# An antibody Fv against a DUF2007 domain-containing protein

The target is a DUF2007 domain-containing protein from an unclassified member of the Porticoccaceae, and the sequence used here may be one domain of it. The site centres on a helix with exposed aromatic and aliphatic side chains and extends onto neighbouring strands, loops and a second helix.

Target sequence: MIEVYRGSDYFEAQLLKGLMEQDGLQVFLHGAALQGGLGEVPALGHLSIAVNDADGDLAGEIIRAYERGDFSLGDD

Starting Fv: VH: QVQLQQWGAGLLKPSETLSLTCAVYGGSHRAYPVSWIRQPPGKGLEWIGEIVYGGSTNYNPSLKSRVTMSVDTSKNQFSLKVSSVTAADTAVYFCARLQLLGGVEMVWGKGTTVTVSS VL: QSVLTQPPSASGTPGQRVSISCSGSSSNIGVLGVWWYQQLPGTAPKLLIFNDNKRPSGVPDRFSGSKSGTSASLAISGLRSEDEADYYCAAWDLSLEKFVFGTGTKVTVL

Predicted structure:
Amino acid sequence: MIEVYRGSDYFEAQLLKGLMEQDGLQVFLHGAALQGGLGEVPALGHLSIAVNDADGDLAGEIIRAYERGDFSLGDD
Amino acid sequence: QVQLQQWGAGLLKPSETLSLTCAVYGGSHRAYPVSWIRQPPGKGLEWIGEIVYGGSTNYNPSLKSRVTMSVDTSKNQFSLKVSSVTAADTAVYFCARLQLLGGVEMVWGKGTTVTVSS
Amino acid sequence: QSVLTQPPSASGTPGQRVSISCSGSSSNIGVLGVWWYQQLPGTAPKLLIFNDNKRPSGVPDRFSGSKSGTSASLAISGLRSEDEADYYCAAWDLSLEKFVFGTGTKVTVL
Repeated sequence: MIEVYRGSDYFEAQLLKGLMEQDGLQVFLHGAALQGGLGEVPALGHLSIAVNDADGDLAGEIIRAYERGDFSLGDD
Repeated sequence: QVQLQQWGAGLLKPSETLSLTCAVYGGSHRAYPVSWIRQPPGKGLEWIGEIVYGGSTNYNPSLKSRVTMSVDTSKNQFSLKVSSVTAADTAVYFCARLQLLGGVEMVWGKGTTVTVSS
Repeated sequence: QSVLTQPPSASGTPGQRVSISCSGSSSNIGVLGVWWYQQLPGTAPKLLIFNDNKRPSGVPDRFSGSKSGTSASLAISGLRSEDEADYYCAAWDLSLEKFVFGTGTKVTVL
């Protein structure tokens, strides 16, 4: 398992999970519950997405395409 | 424009299964998740759950034992089933699609009124 | 006990600024983004604000969101009669593992 995304926006995380699953990836979305007061807020956020190690490169490409807006519906 | 149309049975007897469909059409990207939200008469909004296009679901834990969501990707149709209904399930049921259009955006169906008789 | 608590009502006259609070906890608003919805009478909700303070396309900048600690606020500046509606905050709750809507605030334009 390799972490490919971490953030604070639940629906963004769900959107990315859906994009990855559409390409056949097995995707694990985790909410980092409070860790008994250790680190109150991780710098990168409480939501993470992990994939199998073999899928890390494709998941990374999907995230970069999302960040470029390649999945935007636009004015179709 | 992306549009959501909803349909399904509006009047049910107790113990029946509620079944609703939400169809997405217009310039759709298949990956976007769909949520189901309900609103009892004169009350606030309750999240029922969501389904991502790949079929993974996440249900409100208080409803999870009675809720099933599915997607027919060939038709861009999302289904909600709620089993063993009671009068407490009387509500307007909305589907809503989270999508990326210049930023994160949510498009809502017009709602389907479901009444469970006493 | 509601997870996200809002005042039941708020009011103002045209042109005024109205603010709506949303009180949450460290398991939701304190660590995750807040969403705000407008529901006009007889219609589906409409997203006004996502991820604390961001506006979707088509939402005027007189709607603004902010967050401090475990509380969030929606502000409506330049209040207009068409703003008379119910307003809901919403967030994911890590402890309850569900998306939660606030108790709702009815805004009345006097």

Binder residues carry H: for the heavy chain or L: for the light chain, and target residues have no prefix. Numbering is sequential along each chain and follows no antibody scheme. All structures and binding outcomes here are computational estimates, and none has been measured.

## CDR-H1 and the central helix

The starting Fv is the first reference. In it, H:L98, L:W35 and L:F99 gather around F11, while Y10 lies against L:W92 and forms hydrogen bonds with H:E50 and H:N58.

Round 1 is H:P33L, and predicted affinity stands far above that of the reference. The proline, in CDR-H1, rests on Q14 and L15, whereas the leucine reaches F11 and the pose shifts. H:A31 and H:V52 move onto L15, and H:E50 onto F11. In exchange, H:Y32 leaves L15, H:L100 leaves Y66, and H:E50 loses its hydrogen bond to Q14.

A longer nonpolar side chain plausibly buries the F11 ring more fully, although with so much moving, the gain cannot be assigned to that contact alone. H:P33L is carried forward.

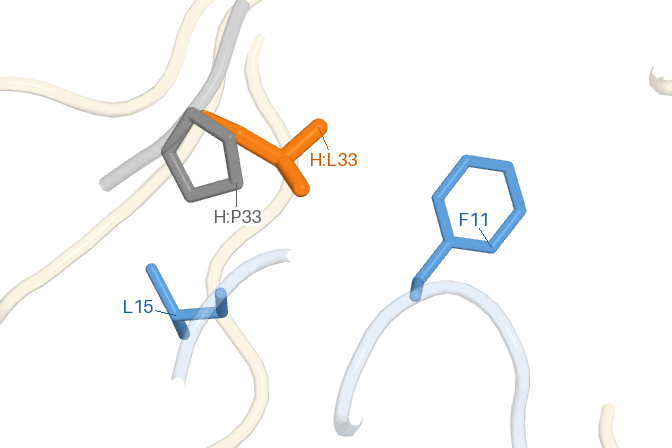
H:P33L near F11 and L15, with the old binder laid onto the new pose, the old side chain in gray, the new one in orange and target residues in blue. These views use one predicted model apiece and draw its polar contacts as dashes; the description keeps to bonds found in a majority of the models.

## CDR-L3 and the edge of CDR-H1

Round 2 introduces L:L94R, which is predicted to leave binding intact. In CDR-L3, the leucine lies along G31, A32 and A33. Arginine keeps those contacts, extends to L34 and hydrogen-bonds to H46 and the G31 backbone, while its own backbone pairs with that of L34. L:W92 also engages A32 and H:R30 meets L73, but H:A31 comes away from L15 and L19, and H:S56 from G18. These losses, with the cost of desolvating a flexible charged group, may cancel the additions. The mutation is not kept.

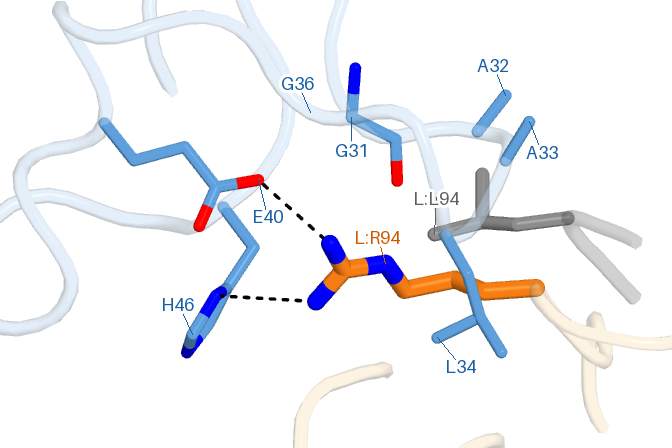
L:L94R beside G31, A32, A33, L34 and H46.

For H:R30S in round 3, the computed result is unaltered binding. This CDR-H1 arginine only grazes F71 and L73, and serine is similarly peripheral to G69 and F71. Elsewhere, L:S26 loses contact with L34. The long side chain seems to contribute little, and the reference stands.

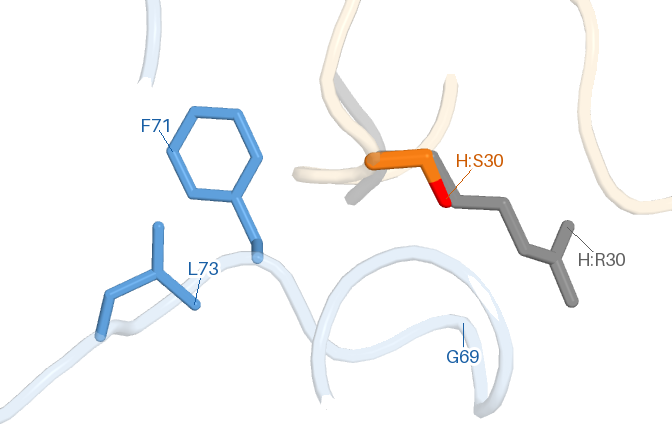
H:R30S with G69, F71 and L73.

After L:W92F in round 4, the binder is expected to match the reference in affinity. Tryptophan and phenylalanine both sit against Y10 from CDR-L3, which suggests that the smaller ring supplies enough aromatic surface. The reference retains tryptophan.

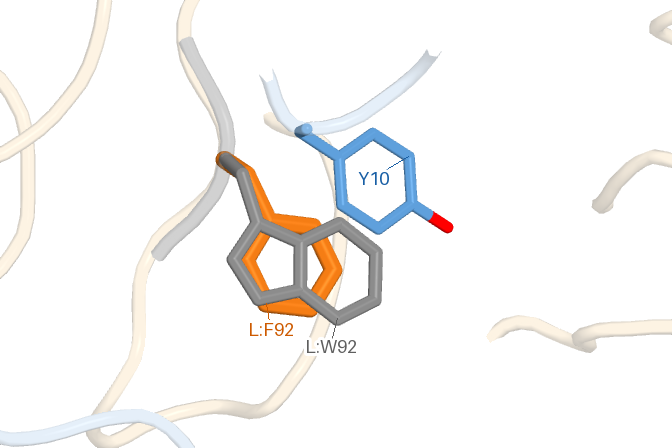
L:W92F next to Y10.

Round 5 looks at L:L94N, which improves modelled binding. Asparagine stays against G31 and A32, gives up the leucine's contact with A33 and forms a hydrogen bond to the A32 backbone. H:A31 again loses L15 and L19.

Glycine and alanine leave their backbone accessible, so a short amide may suit this strand better than a hydrocarbon does. Arginine also bonds to backbone here without a predicted gain, suggesting that compact size or neutrality matters too. L:L94N joins H:P33L in the reference.

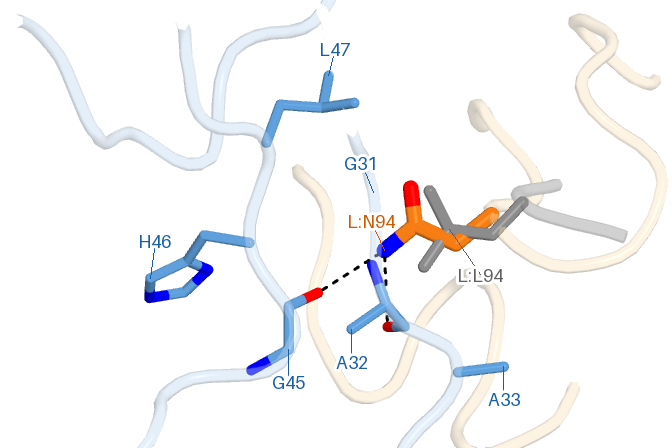
L:L94N with G31, A32 and A33, and nearby H46 and L47.

## CDR-H3 and the contacts at Y10 and F11

Round 6 is H:L101K, and computed affinity stands level with that of the reference. The CDR-H3 leucine touches Y66 and G69. Lysine runs along Y66, E67 and F71 and forms a salt bridge with E67, while H:L33 and H:L100 pick up L15. Surface salt bridges often repay little more than the cost of removing water from their charges, which may be the case here. Leucine stays.

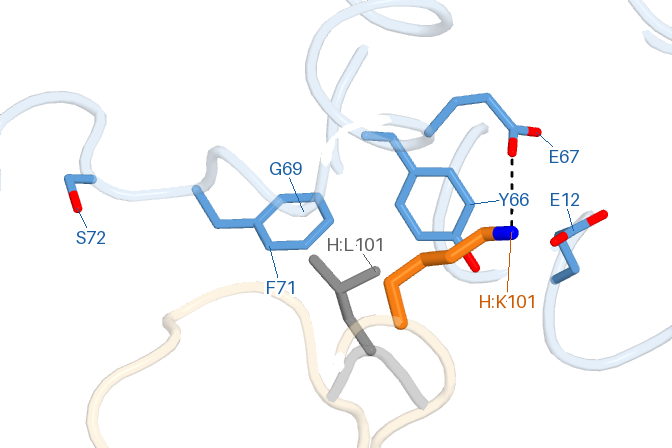
H:L101K among Y66, E67, G69 and F71.

Introducing L:F99Y in round 7 is expected to leave binding as it is. Either ring at this CDR-L3 position contacts F11, and the added hydroxyl finds no hydrogen-bond partner on the target. It appears to be tolerated without benefit and is not carried forward.

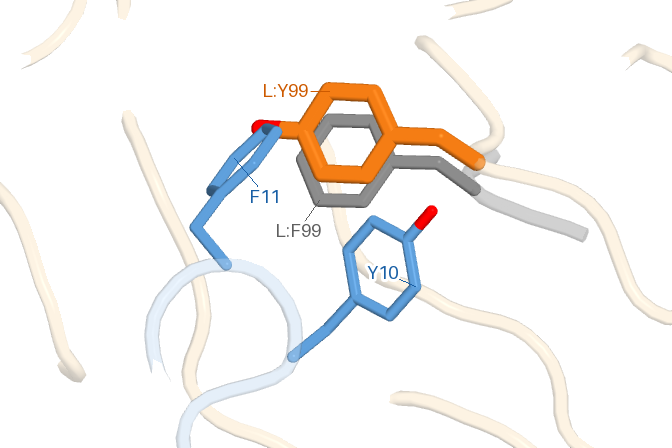
L:F99Y beside Y10 and F11.

For H:E50Q in round 8, the calculation gives weaker binding. Glutamate, in CDR-H2, lies against Y10 and hydrogen-bonds to it, and glutamine does the same, so the contacts do not explain the loss. One possibility is that a carboxylate accepts a stronger hydrogen bond from the tyrosine hydroxyl than a neutral amide can. H:E50 is retained.

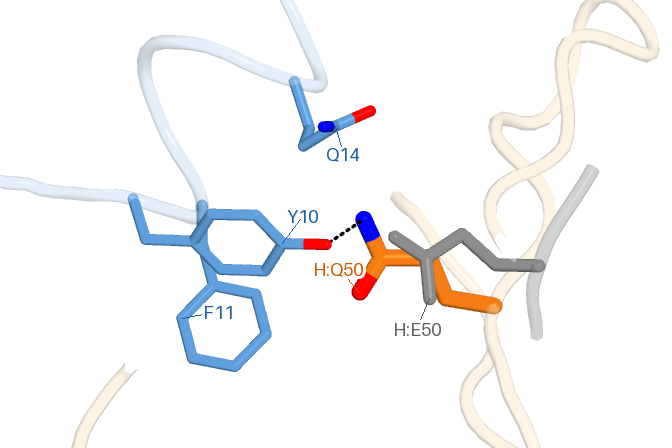
H:E50Q with Y10, F11 and Q14.

## The flanks of the site

After H:S28D in round 9, predicted affinity is on a par with the reference. The CDR-H1 serine brushes S72 and L73, and aspartate makes no lasting contact with the target. The new charge probably remains in solvent, and the reference is unchanged.

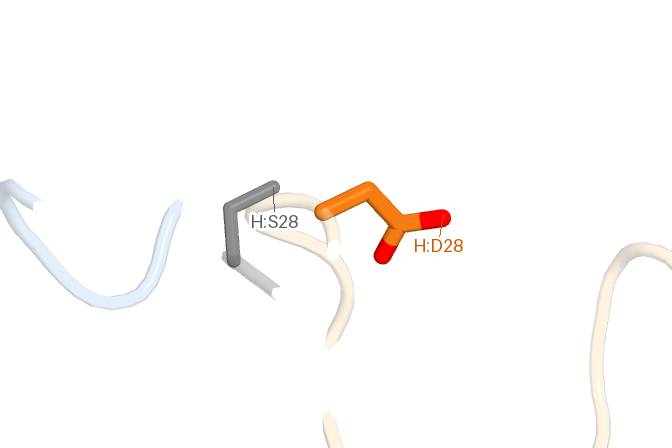
H:S28D with the old binder laid onto the new pose and no target residue close enough to draw.

Round 10 examines H:L101Y, which does not move computed binding. Tyrosine preserves the leucine's contacts with Y66 and G69, adds R68 and F71, and hydrogen-bonds to the R68 backbone. As with lysine, a broader footprint brings no predicted advantage, for reasons the contacts leave open. The mutation is set aside.

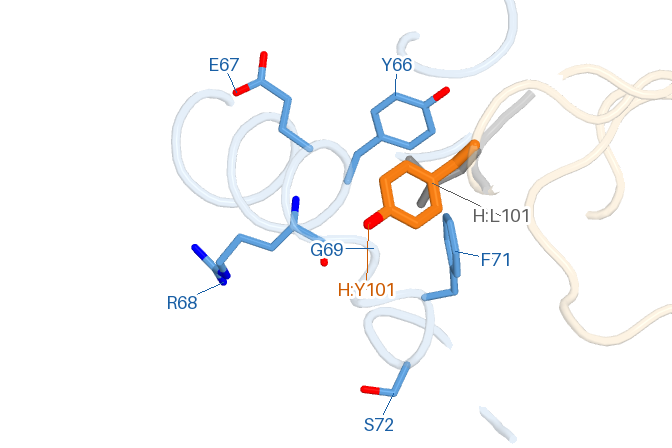
H:L101Y with Y66, R68, G69 and F71.

Round 11 is L:S95W, and modelled affinity stays level with that of the reference. The CDR-L3 serine is only just within reach of A33, and tryptophan settles on no target residue. A large hydrophobic ring presumably offers little without a surface to cover. Serine remains.

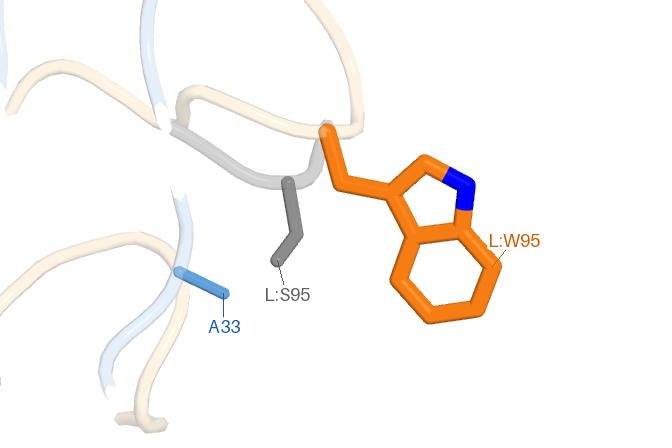
L:S95W in the vicinity of A33.

Introducing L:N51H in round 12 is predicted to lower binding. This CDR-L2 asparagine rests against D9 and hydrogen-bonds to it. Histidine touches S8 and D9 but lacks the bond, probably because its bulkier ring cannot place a donor where the amide does. The reference keeps L:N51.

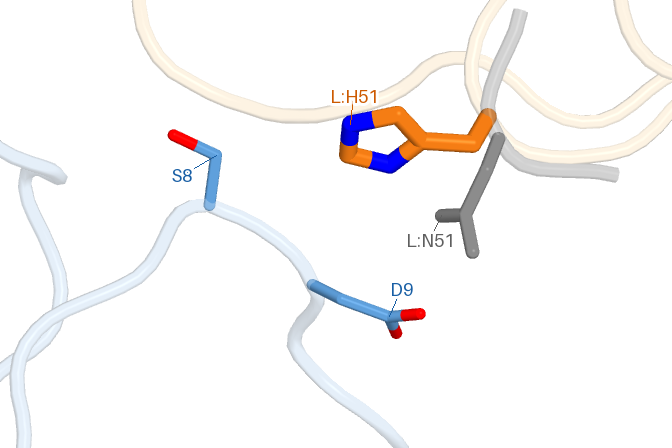
L:N51H beside S8 and D9.

## CDR-H3 and the F71 loop

For H:G102P in round 13, the computed result is tighter binding. Glycine has no persistent contact with the target, whereas proline sits against F71. H:H29 and H:L101 also come to lie on that ring. Proline offers a nonpolar surface well suited to aromatic side chains and restricts the backbone, so it may both cover F71 and steady CDR-H3. H:G102P enters the reference alongside H:P33L and L:L94N.

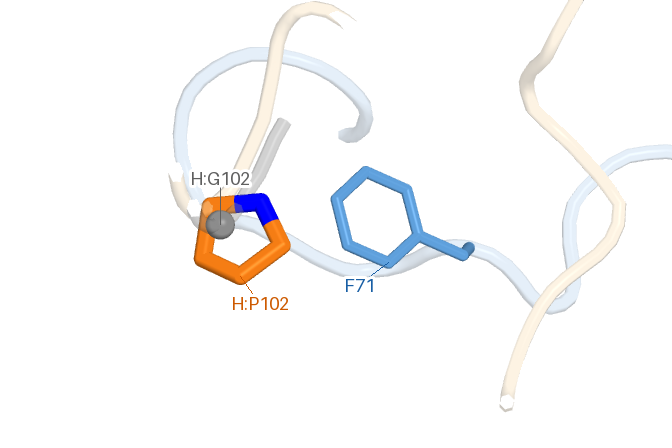
H:G102P next to F71.

After H:L101Y in round 14, now adjacent to H:P102, the binder shows a predicted loss in affinity. Leucine in this reference contacts Y66 and F71. Tyrosine reaches only G69, and H:P102 loses F71 as well.

The same mutation is neutral in round 10, where its neighbour is glycine. A likely reading is that the flexible loop can accommodate the larger ring, while the proline-containing loop cannot do so and still hold F71. H:L101 stays.

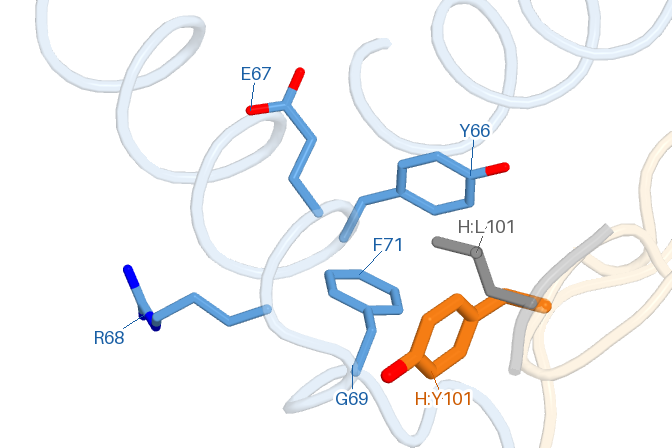
H:L101Y with Y66, E67, R68, G69 and F71.

## The light chain around L47

Round 15 looks at L:W92M, which impairs predicted binding. Tryptophan now spans Y10 and L47, and methionine keeps only Y10. Across the interface, H:H29, H:L101 and H:P102 all lose F71. A rigid aromatic side chain may help set the angle of the whole Fv in a way that flexible methionine cannot. That fits the tolerance of phenylalanine in round 4, although that comparison uses an earlier reference. L:W92 is retained.

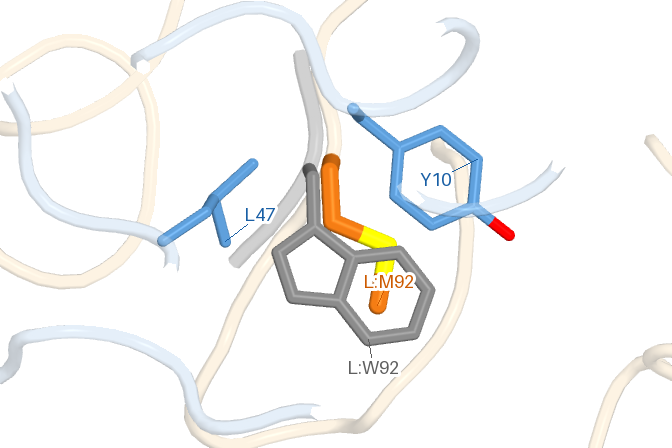
L:W92M with Y10 and L47.

Round 16 is L:L32N, and expected affinity stands level with that of the reference. The CDR-L1 leucine contacts S8 and L47, while asparagine holds only L47. On the heavy chain, H:H29, H:A31 and H:L101 leave F71, as H:H29 gains S72, H:R30 gains G69 and H:A31 gains L19. These exchanges may balance out, particularly as H:P102 remains on F71. The mutation is not kept.

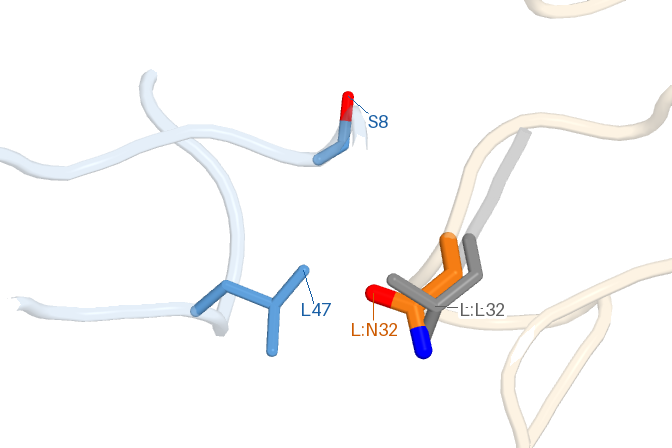
L:L32N beside S8 and L47.

## The whole interface

The best design of the series carries H:P33L, H:G102P and L:L94N. Its predicted binding ranks far above that of the starting Fv, and its interface is modelled with confidence.

Final Fv: VH: QVQLQQWGAGLLKPSETLSLTCAVYGGSHRAYLVSWIRQPPGKGLEWIGEIVYGGSTNYNPSLKSRVTMSVDTSKNQFSLKVSSVTAADTAVYFCARLQLLPGVEMVWGKGTTVTVSS VL: QSVLTQPPSASGTPGQRVSISCSGSSSNIGVLGVWWYQQLPGTAPKLLIFNDNKRPSGVPDRFSGSKSGTSASLAISGLRSEDEADYYCAAWDNSLEKFVFGTGTKVTVL

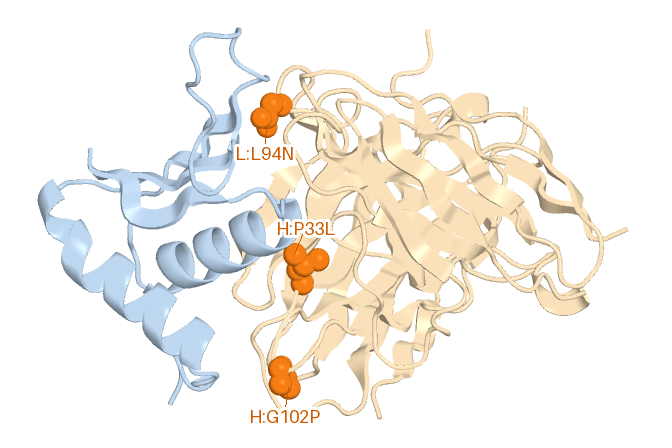
The whole final complex, with the target in pale blue, the binder in pale orange and the side chains that differ from the start as orange spheres.

The predictions favor a binder that encloses Y10, F11 and L15 in nonpolar side chains. Leucine at H:33 gives the largest predicted gain and shares F11 with H:L98, H:L100, L:W35 and L:F99. At Y10, the preference is for glutamate at H:50 and an aromatic ring at L:92. At F71, it is for proline at H:102 with leucine beside it at H:101. Short amides suit the polar contacts of the light chain, with asparagine at L:51 bonding to D9 and asparagine at L:94 to the A32 backbone.

The predictions argue against glutamine at H:50, histidine at L:51, methionine at L:92, and tyrosine at H:101 when proline follows it. The peripheral changes tried at H:28, H:30 and L:95 bring no computed benefit, nor do the wider contacts of arginine at L:94 or lysine at H:101. What the models favor on this target is close nonpolar cover for its aromatic rings, with compact hydrogen-bonding groups alongside.